# Side-chain chemistry of a minibinder against a Nitrospirota CBS domain protein

A patch of exposed hydrocarbon bordered by charges poses a double problem: a binder must cover the nonpolar surface without stranding polar groups away from water. This site on a CBS domain-containing protein from Nitrospirota is such a patch, with leucine-rich helices flanked by arginines and an acidic tail.

Target sequence: MVLVSSCMQKDLAWIGPNLPVSTAASIMRCRGVGSLVVMQDGRMIGIVTERDIVHKVIALHRIPEWTRVAAIMSRSVVSIASSRSLYEAADLMSRARIRHLPVEEADGVVGIFSARDLLRPLAIDDL

Starting minibinder, 83 residues: LSEKELKAIYKELAKTAVIALPLLEGVDISVRIRIRAVEAVDLAAGKPSAESVRLKKLLREGKISYKEFRKEHKKLVEELEAQ

Computed backbone of the complex, before any changes:
Amino acid sequence: MVLVSSCMQKDLAWIGPNLPVSTAASIMRCRGVGSLVVMQDGRMIGIVTERDIVHKVIALHRIPEWTRVAAIMSRSVVSIASSRSLYEAADLMSRARIRHLPVEEADGVVGIFSARDLLRPLAIDDL
Amino acid sequence: LSEKELKAIYKELAKTAVIALPLLEGVDISVRIRIRAVEAVDLAAGKPSAESVRLKKLLREGKISYKEFRKEHKKLVEELEAQ
Repeated sequence: MVLVSSCMQKDLAWIGPNLPVSTAASIMRCRGVGSLVVMQDGRMIGIVTERDIVHKVIALHRIPEWTRVAAIMSRSVVSIASSRSLYEAADLMSRARIRHLPVEEADGVVGIFSARDLLRPLAIDDL
Repeated sequence: LSEKELKAIYKELAKTAVIALPLLEGVDISVRIRIRAVEAVDLAAGKPSAESVRLKKLLREGKISYKEFRKEHKKLVEELEAQ
């Protein structure tokens, strides 16, 4: 059984809530990720995604440099424990209609699991 | 990886791949990985692309009727569409 912990992005990509959406977009581009955990005082307070930027900033003709991450982030964050299976992650993403799950352990958020990570076991070159 | 090890990976991931393929529509993943995911689903369903080829060969050789071919082919397509 393949676990979330085996396939997740372990280098947590995050941003503060008071930074501009343009900075969030730059981090997403530079890190090759579609989402960032929003952190304040060492705690996850939300998640912001490429979809949020498109739907809540660009489509509404807001200025990314003048729009704060907190203004568009999702505060009701759906997360998953690192010990759950890939199937459980896929089922959760499907039911919640999301493509990104912060991964939690006892000490807090340790990574982000994306829909792309669901197929990581098939990326082995020796296949 | 041996053929046995590869088949075990495909079998383990089949249910996940059924859910993952729609979630990854429009996502930039390699075609090789996408093909492997489809192969895993087909293998678990028992109705891979090779089954379609086999059904056509049987029809050409006169071993099944056209009515039987359409019935089995429709089931294969419907199982793929359930993904």

All structures and binding changes described here were computed, and none was confirmed by experiment.

In the starting model, the binder's first helix lay across target Leu86, Tyr87, Leu118, Leu119 and Leu122, while its second helix met the stretch from target Leu119 to Ile124. Each candidate was made from the current lead, initially this starting design, and mutations were carried forward only when the candidate improved on it.

## L13Y/R36V

The binder bearing L13Y/R36V was predicted to engage the target far less tightly than the current lead. Binder Leu13 had rested against target Pro121 and Leu122, while binder Arg36 had hydrogen-bonded to the backbone of target Leu122 and Ile124. Valine's side chain cannot donate such bonds, and tyrosine needs more room than leucine. Either could have mattered, but the candidate had no reliable bound structure to inspect.

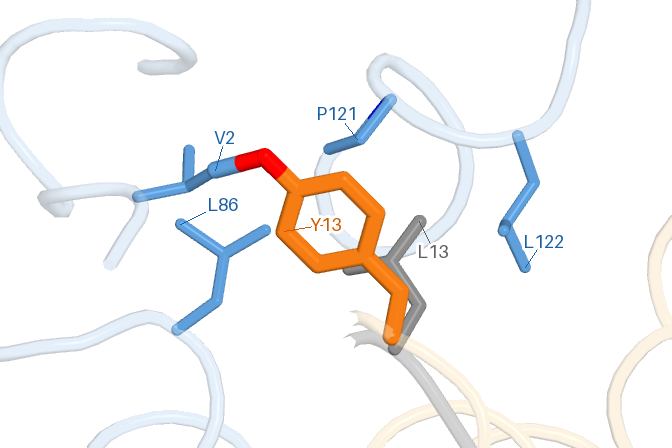
L13Y near target Val2, Leu86, Pro121 and Leu122, with the old side chain in gray, the new one in orange and target residues in blue. These views use one predicted model apiece and draw its polar contacts as dashes; the text follows the consensus of the predictions, so the two can differ.

## E12G/R32E

For E12G/R32E, the computed result was a gain in binding over the current lead. Binder Glu12 had touched target Met1 and hydrogen-bonded to the backbone of Met1 and Val2, all of which glycine gave up. Binder Arg32 had grazed target Asp125 and Leu127, whereas glutamate found no lasting partner. Elsewhere, binder Leu6 gained contact with target Ile124. These changes did not readily explain the improvement. The candidate became the current lead, carrying both mutations forward.

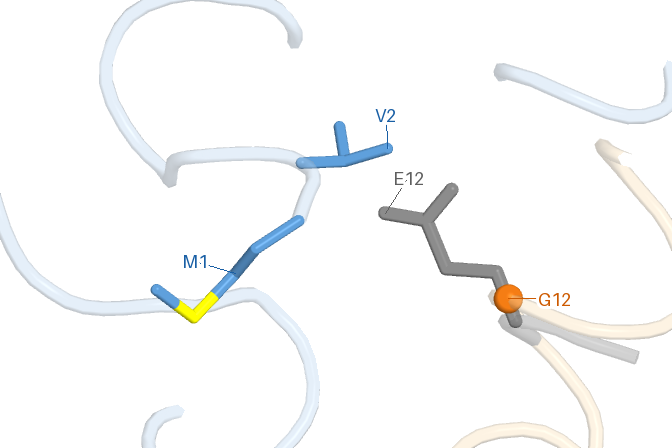
E12G beside target Met1 and Val2.

## G12E/A17L

Following G12E/A17L, the modelled complex was less stable than that of the current lead. The restored binder Glu12 only brushed target Met1. Binder Ala17 had lightly touched target Leu119, and leucine reached target Leu122 instead. Meanwhile, binder Leu6, Ile9 and Ala20 lost their respective contacts with target Ile124, Pro121 and Leu119. The larger side chain may have made its new contact at the expense of the helix's overall fit.

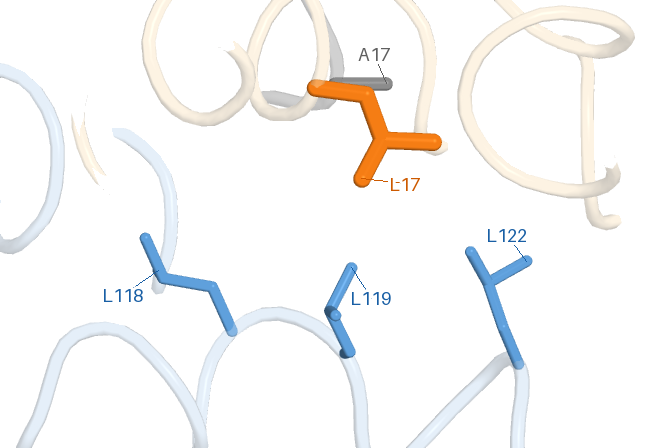
A17L with target Leu118, Leu119 and Leu122.

## K15E/L24I

Given K15E/L24I, predicted binding dropped far below that of the current lead. In the binder's first helix, Lys15 had lain against target Tyr87, and Leu24 against target Ala115 and Leu119. No dependable arrangement emerged for the candidate. Glutamate offers an aromatic ring less hydrocarbon than lysine does, and the opposite charge. Isoleucine keeps leucine's volume but branches nearer the backbone, which could have spoiled a close fit.

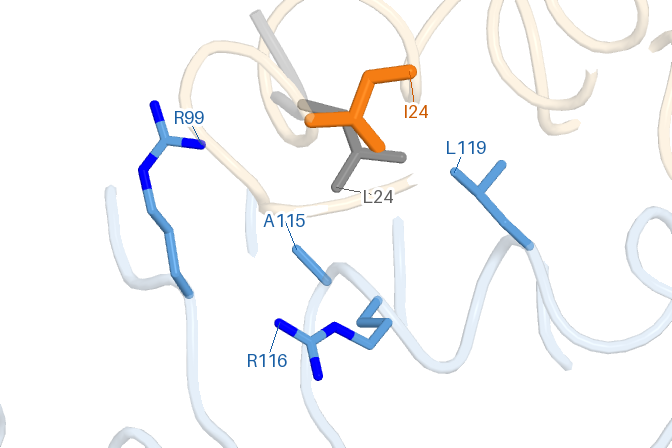
L24I among target Arg99, Ala115, Arg116 and Leu119.

## D28E/R36K

The D28E/R36K binder was expected to hold the target much less tightly than the current lead. Binder Asp28, in the loop, had only skimmed target Arg116. Binder Arg36 had lain against target Leu122, hydrogen-bonded to its backbone and formed a salt bridge with target Asp125. The candidate could not be placed with confidence. Lysine retains the charge but lacks arginine's flat, branched array of hydrogen-bond donors, a plausible cost, although the loop mutation may have contributed.

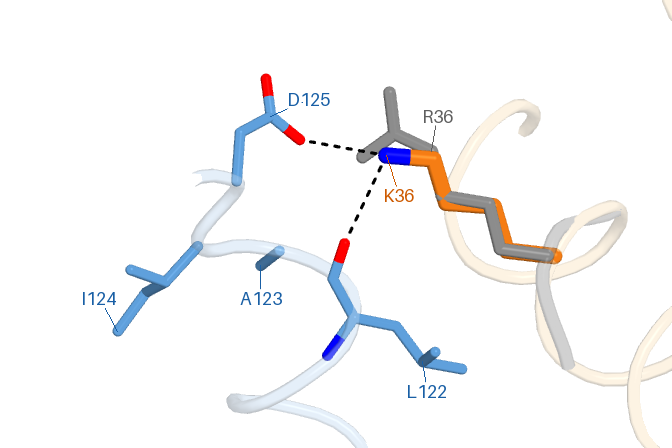
R36K beside target Leu122, Ala123, Ile124 and Asp125.

## P22D/D28P

For P22D/D28P, the prediction was a loss of binding relative to the current lead. Binder position 22 made no sustained target contact as either residue, and binder Pro28 skimmed target Arg116 as aspartate had. Binder Leu23 gained contact with target Ala115, while binder Leu1 and Leu6 left target Ile124 and binder Ile9 left target Pro121. Because proline restricts the backbone, removing one and adding another may have altered the binder's shape.

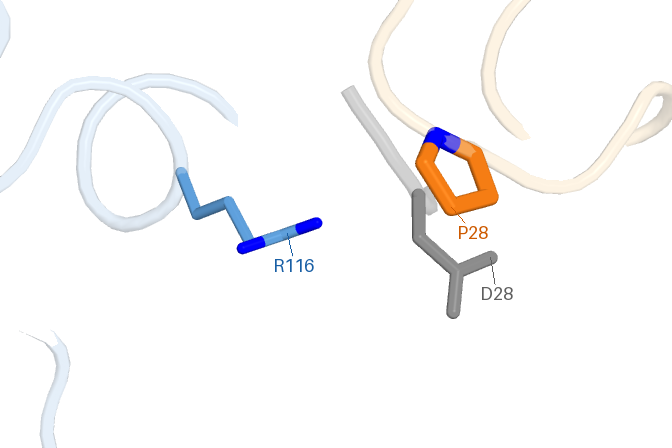
D28P next to target Arg116.

## L13F/I19L

After L13F/I19L, the complex was computed to be less stable than that of the current lead. Both binder positions kept their partners: Phe13 met target Pro121 and Leu122, and Leu19 met target Tyr87, Ala90 and Asp91. However, binder Leu6, Ile9 and Ala20 parted from target Ile124, Pro121 and Leu119, respectively. This suggested that exchanging hydrophobic shapes can preserve local contacts while disturbing the seating of a whole helix.

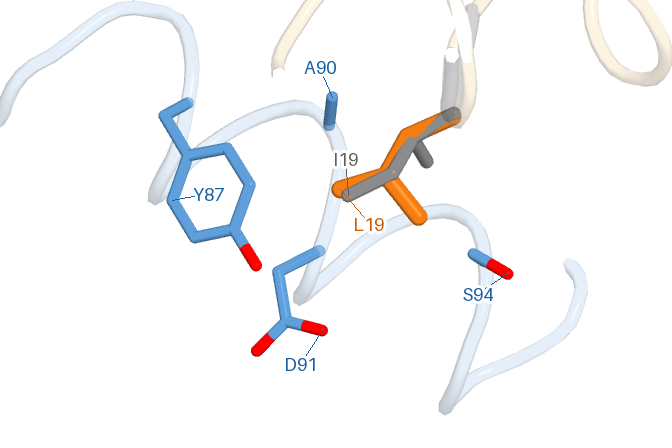
I19L with target Tyr87, Ala90, Asp91 and Ser94.

## I9K/E25D

With I9K/E25D, modelled binding fell steeply from that of the current lead. Binder Ile9 had covered target Pro121, and binder Glu25 had just reached target Arg99; neither replacement held a persistent contact. Binder Leu1 and Leu6 also lost target Ile124, and binder Tyr10 lost target Leu122, although binder Ile29 gained target Leu119. A charged lysine is probably a poor partner for proline's nonpolar ring, but its effect could not be separated from that of the shortened acid.

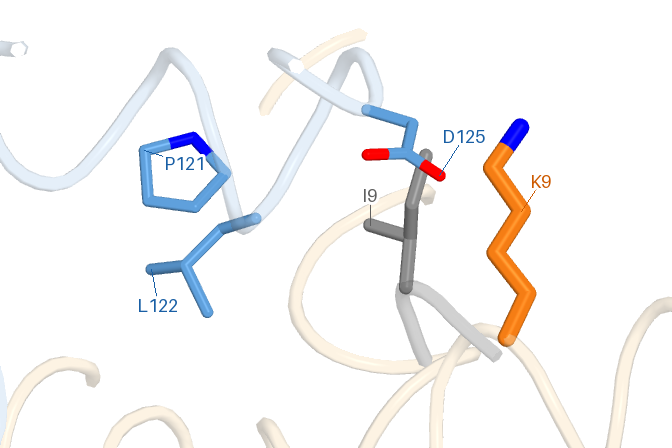
I9K near target Pro121, Leu122 and Asp125.

## E25D/R36K

The binder carrying E25D/R36K was predicted to grip the target far more weakly than the current lead. Binder Asp25 made a backbone hydrogen bond to target Arg99, replacing a marginal contact. Binder Lys36 formed a salt bridge with target Asp126, giving up arginine's interactions with target Leu122 and Asp125. Contacts from binder Leu1, Leu6 and Ile9 disappeared too. One reading is that charge pairing could not replace arginine's combination of packing and backbone recognition.

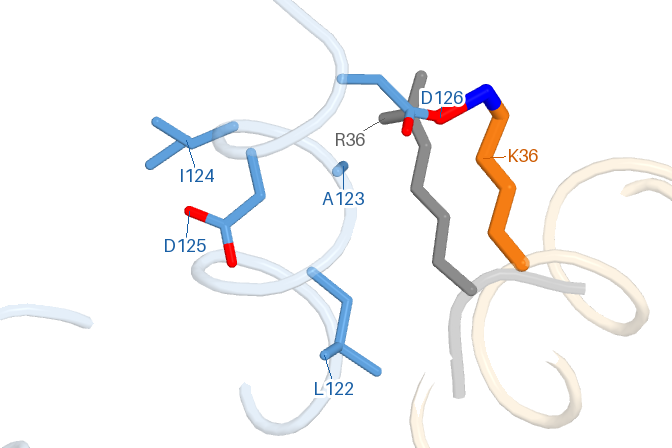
R36K alongside the target stretch from Leu122 to Asp126.

## L6Y/I29V

The computed result for L6Y/I29V was a large loss of binding against the current lead. Binder Leu6 had contacted target Ile124, and binder Ile29, in the loop, had leaned on target Arg116. Tyrosine adds a bulky ring, while valine shortens the reach toward arginine's hydrocarbon stem. Without a trustworthy model of the new complex, the cause remained open.

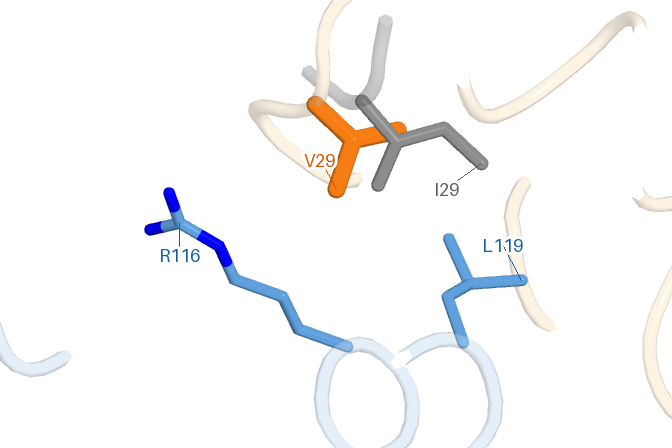
I29V with target Arg116 and Leu119.

## A20I/R36Y

Following A20I/R36Y, the predicted complex was much less stable than that of the current lead. Binder Ala20 had sat against target Leu118 and Leu119. When a methyl group already reaches the target, there may be little room for isoleucine. Tyrosine at binder position 36 also removed the charge that had paired with target Asp125. Both explanations were inferences, since the candidate's placement was uncertain.

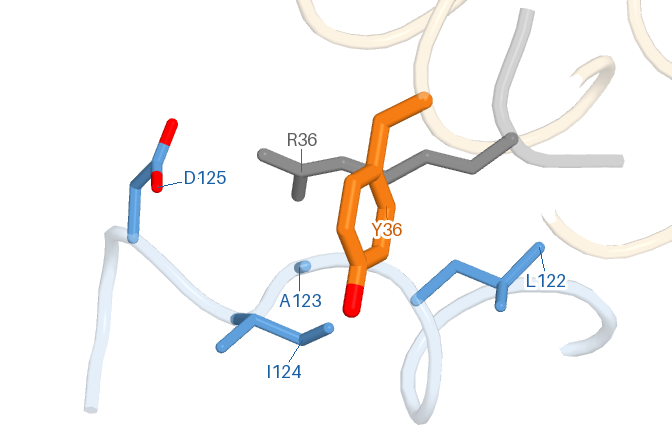
R36Y laid onto the earlier design's pose, beside target Leu122, Ala123, Ile124 and Asp125.

## A20D/L24F

Given A20D/L24F, expected binding dropped sharply relative to the current lead. Binder Ala20 and Leu24 had together covered target Ala115, Leu118 and Leu119. No convincing bound arrangement was found. Burying aspartate among leucines would strip water from a charge without supplying a partner, and phenylalanine's rigid ring may not have fitted the space that leucine occupied.

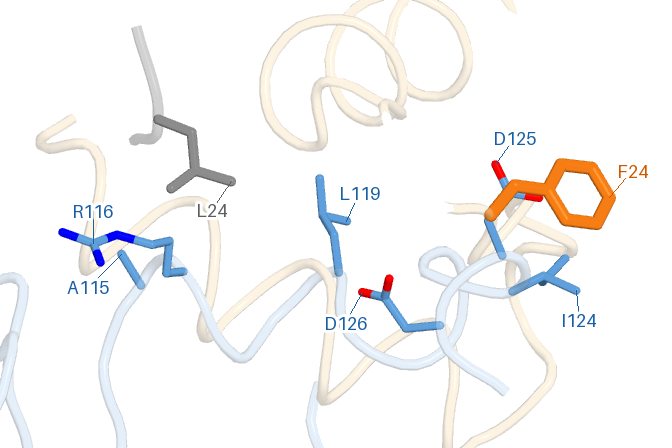
L24F superimposed on the earlier design's pose, with target residues including Ala115, Arg116 and Leu119.

## L6M/L24H

The binder with L6M/L24H was modelled as engaging the target far less tightly than the current lead. Binder Leu6 had met target Ile124, and binder Leu24 had met target Ala115 and Leu119; the new contacts could not be established. Methionine remains hydrophobic, whereas histidine brings polar nitrogens to a nonpolar surface. That made position 24 the likelier source of trouble, though it was not tested alone.

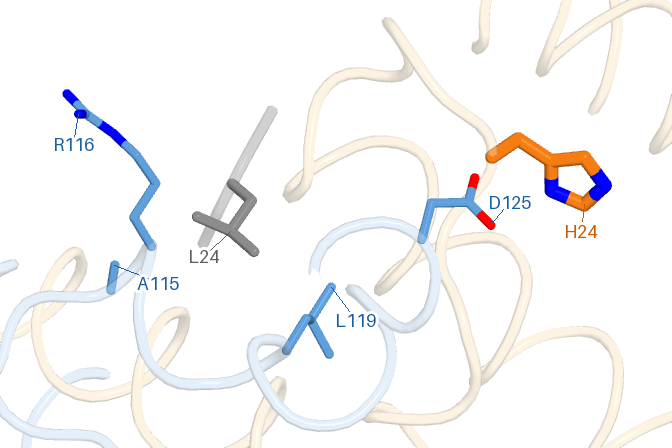
L24H laid onto the earlier design's pose, near target Ala115, Arg116, Leu119 and Asp125.

## A17H/R36F

For A17H/R36F, the predicted outcome was a heavy loss of binding relative to the current lead. Binder Ala17 had sat at the edge of target Leu119, where histidine, like leucine before it, may have been too large. Phenylalanine could reproduce neither binder Arg36's hydrogen bond to target Leu122 nor its salt bridge with target Asp125. The bound geometry was too uncertain to check either idea.

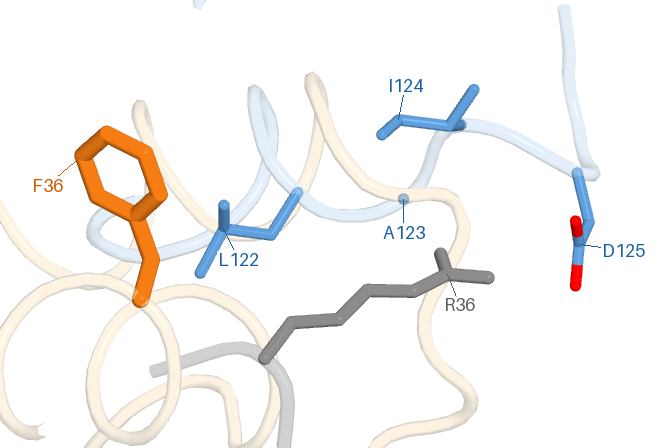
R36F placed on the earlier design's pose, with target Leu122, Ala123, Ile124 and Asp125.

## L23V/R36L

After L23V/R36L, the computed complex was far less stable than that of the current lead. Binder Leu23 had nestled against target Met93 and Ser94 and made a backbone hydrogen bond to target Arg99. Valine is shorter and less favorable in a helix. Leucine at binder position 36 offered hydrocarbon for target Leu122 but none of arginine's polar interactions. Either might have hurt this candidate, which lacked a credible binding mode.

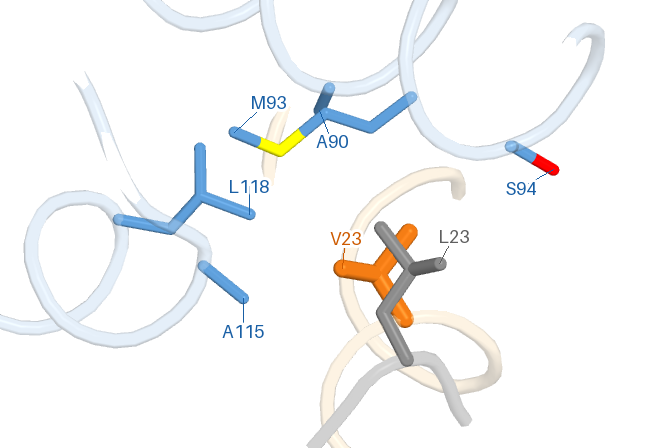
L23V among target Ala90, Met93, Ser94, Ala115 and Leu118.

## G12E/R34L

With G12E/R34L, predicted binding rose far above that of the current lead. Unlike glycine, binder Glu12 lay against target Met1 and hydrogen-bonded to the backbone of target Val2. Binder position 34 had no lasting target contact before or after. Binder Leu1, Leu6 and Ile9 lost their contacts, so these were evidently dispensable here.

Glutamate favors a helix more than glycine does, and Leu34 may have helped the binder's own fold. Yet G12E had also appeared in a weaker candidate, and the contacts did not fully explain the gain. Both mutations were kept, alongside R32E, in the new current lead.

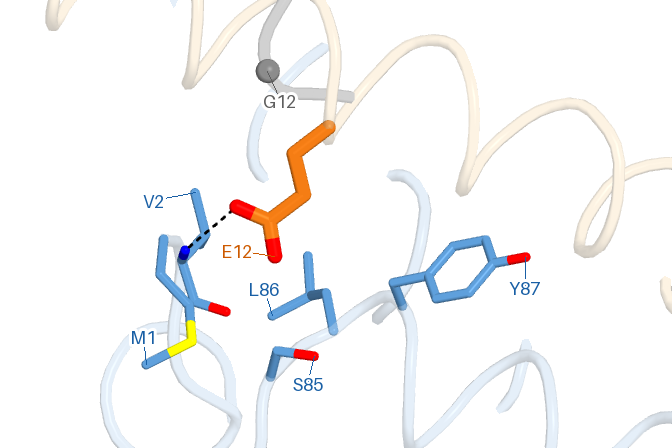
G12E near target Met1, Val2, Ser85, Leu86 and Tyr87.

## T16I/I33Y

The binder bearing T16I/I33Y was predicted to engage the target less tightly than the current lead. Binder Thr16 had contacted target Leu86 and Leu118, and isoleucine added target Tyr87. Binder Tyr33 retained its predecessor's partners, target Leu119 and Ala123, while binder Leu23 gained target Ala115. The added contacts did not account for the loss, although the new side chains may have fitted less comfortably. Neither mutation was kept.

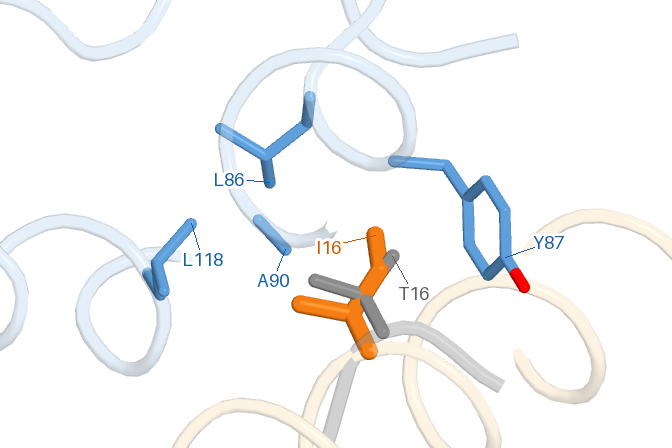
T16I with target Leu86, Tyr87, Ala90 and Leu118.

## The resulting design

The best design overall was the G12E/R34L candidate: LSEKELKAIYKELAKTAVIALPLLEGVDISVEILIRAVEAVDLAAGKPSAESVRLKKLLREGKISYKEFRKEHKKLVEELEAQ

It was predicted to bind far better than the starting design. Because binder position 12 had returned to glutamate, the net change was only R32E/R34L. Neither new residue steadily touched the target, so the benefit was presumably indirect, perhaps through the conformation or charge of the binder's second helix.

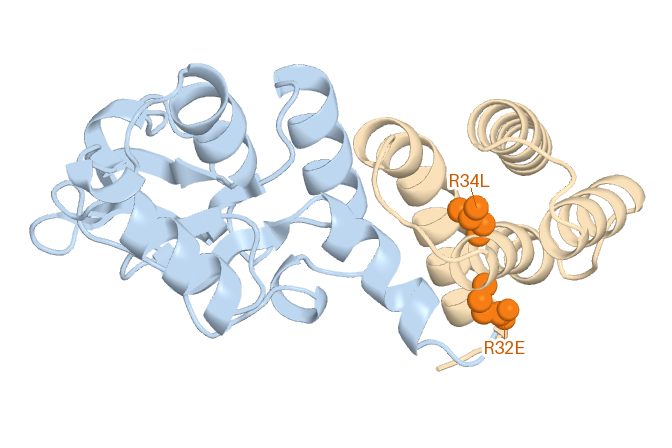
The final complex, with the target in pale blue, the binder in pale orange and the side chains changed by R32E/R34L as orange spheres.

## What this target wants from a binder

The predictions favored a closely fitted, largely aliphatic face. Binder Leu13 covered target Pro121 and Leu122, binder Thr16 and Ala20 met target Leu118, and binder Lys15 and Ile19 lay against target Tyr87. Binder Leu23 contacted target Met93, while binder Leu24 and Ile33 shared target Leu119. The better designs kept small alanines at binder positions 17 and 20 and leucine at position 24.

Around this face, the models favored hydrogen bonds involving backbone atoms: binder Glu12 with target Val2, binder Leu23 and Glu25 with target Arg99, and binder Arg36 with target Leu122 and Ala123. Every candidate that replaced binder Arg36 or Leu24 was predicted to bind far worse, even with lysine or isoleucine as the respective substitute, although each carried a second mutation.

The predictions thus argued for keeping that arginine and against adding aromatic bulk, buried charge or different branching to the nonpolar face. They favored leaving that face intact, with glutamate and leucine at binder positions 32 and 34 outside it.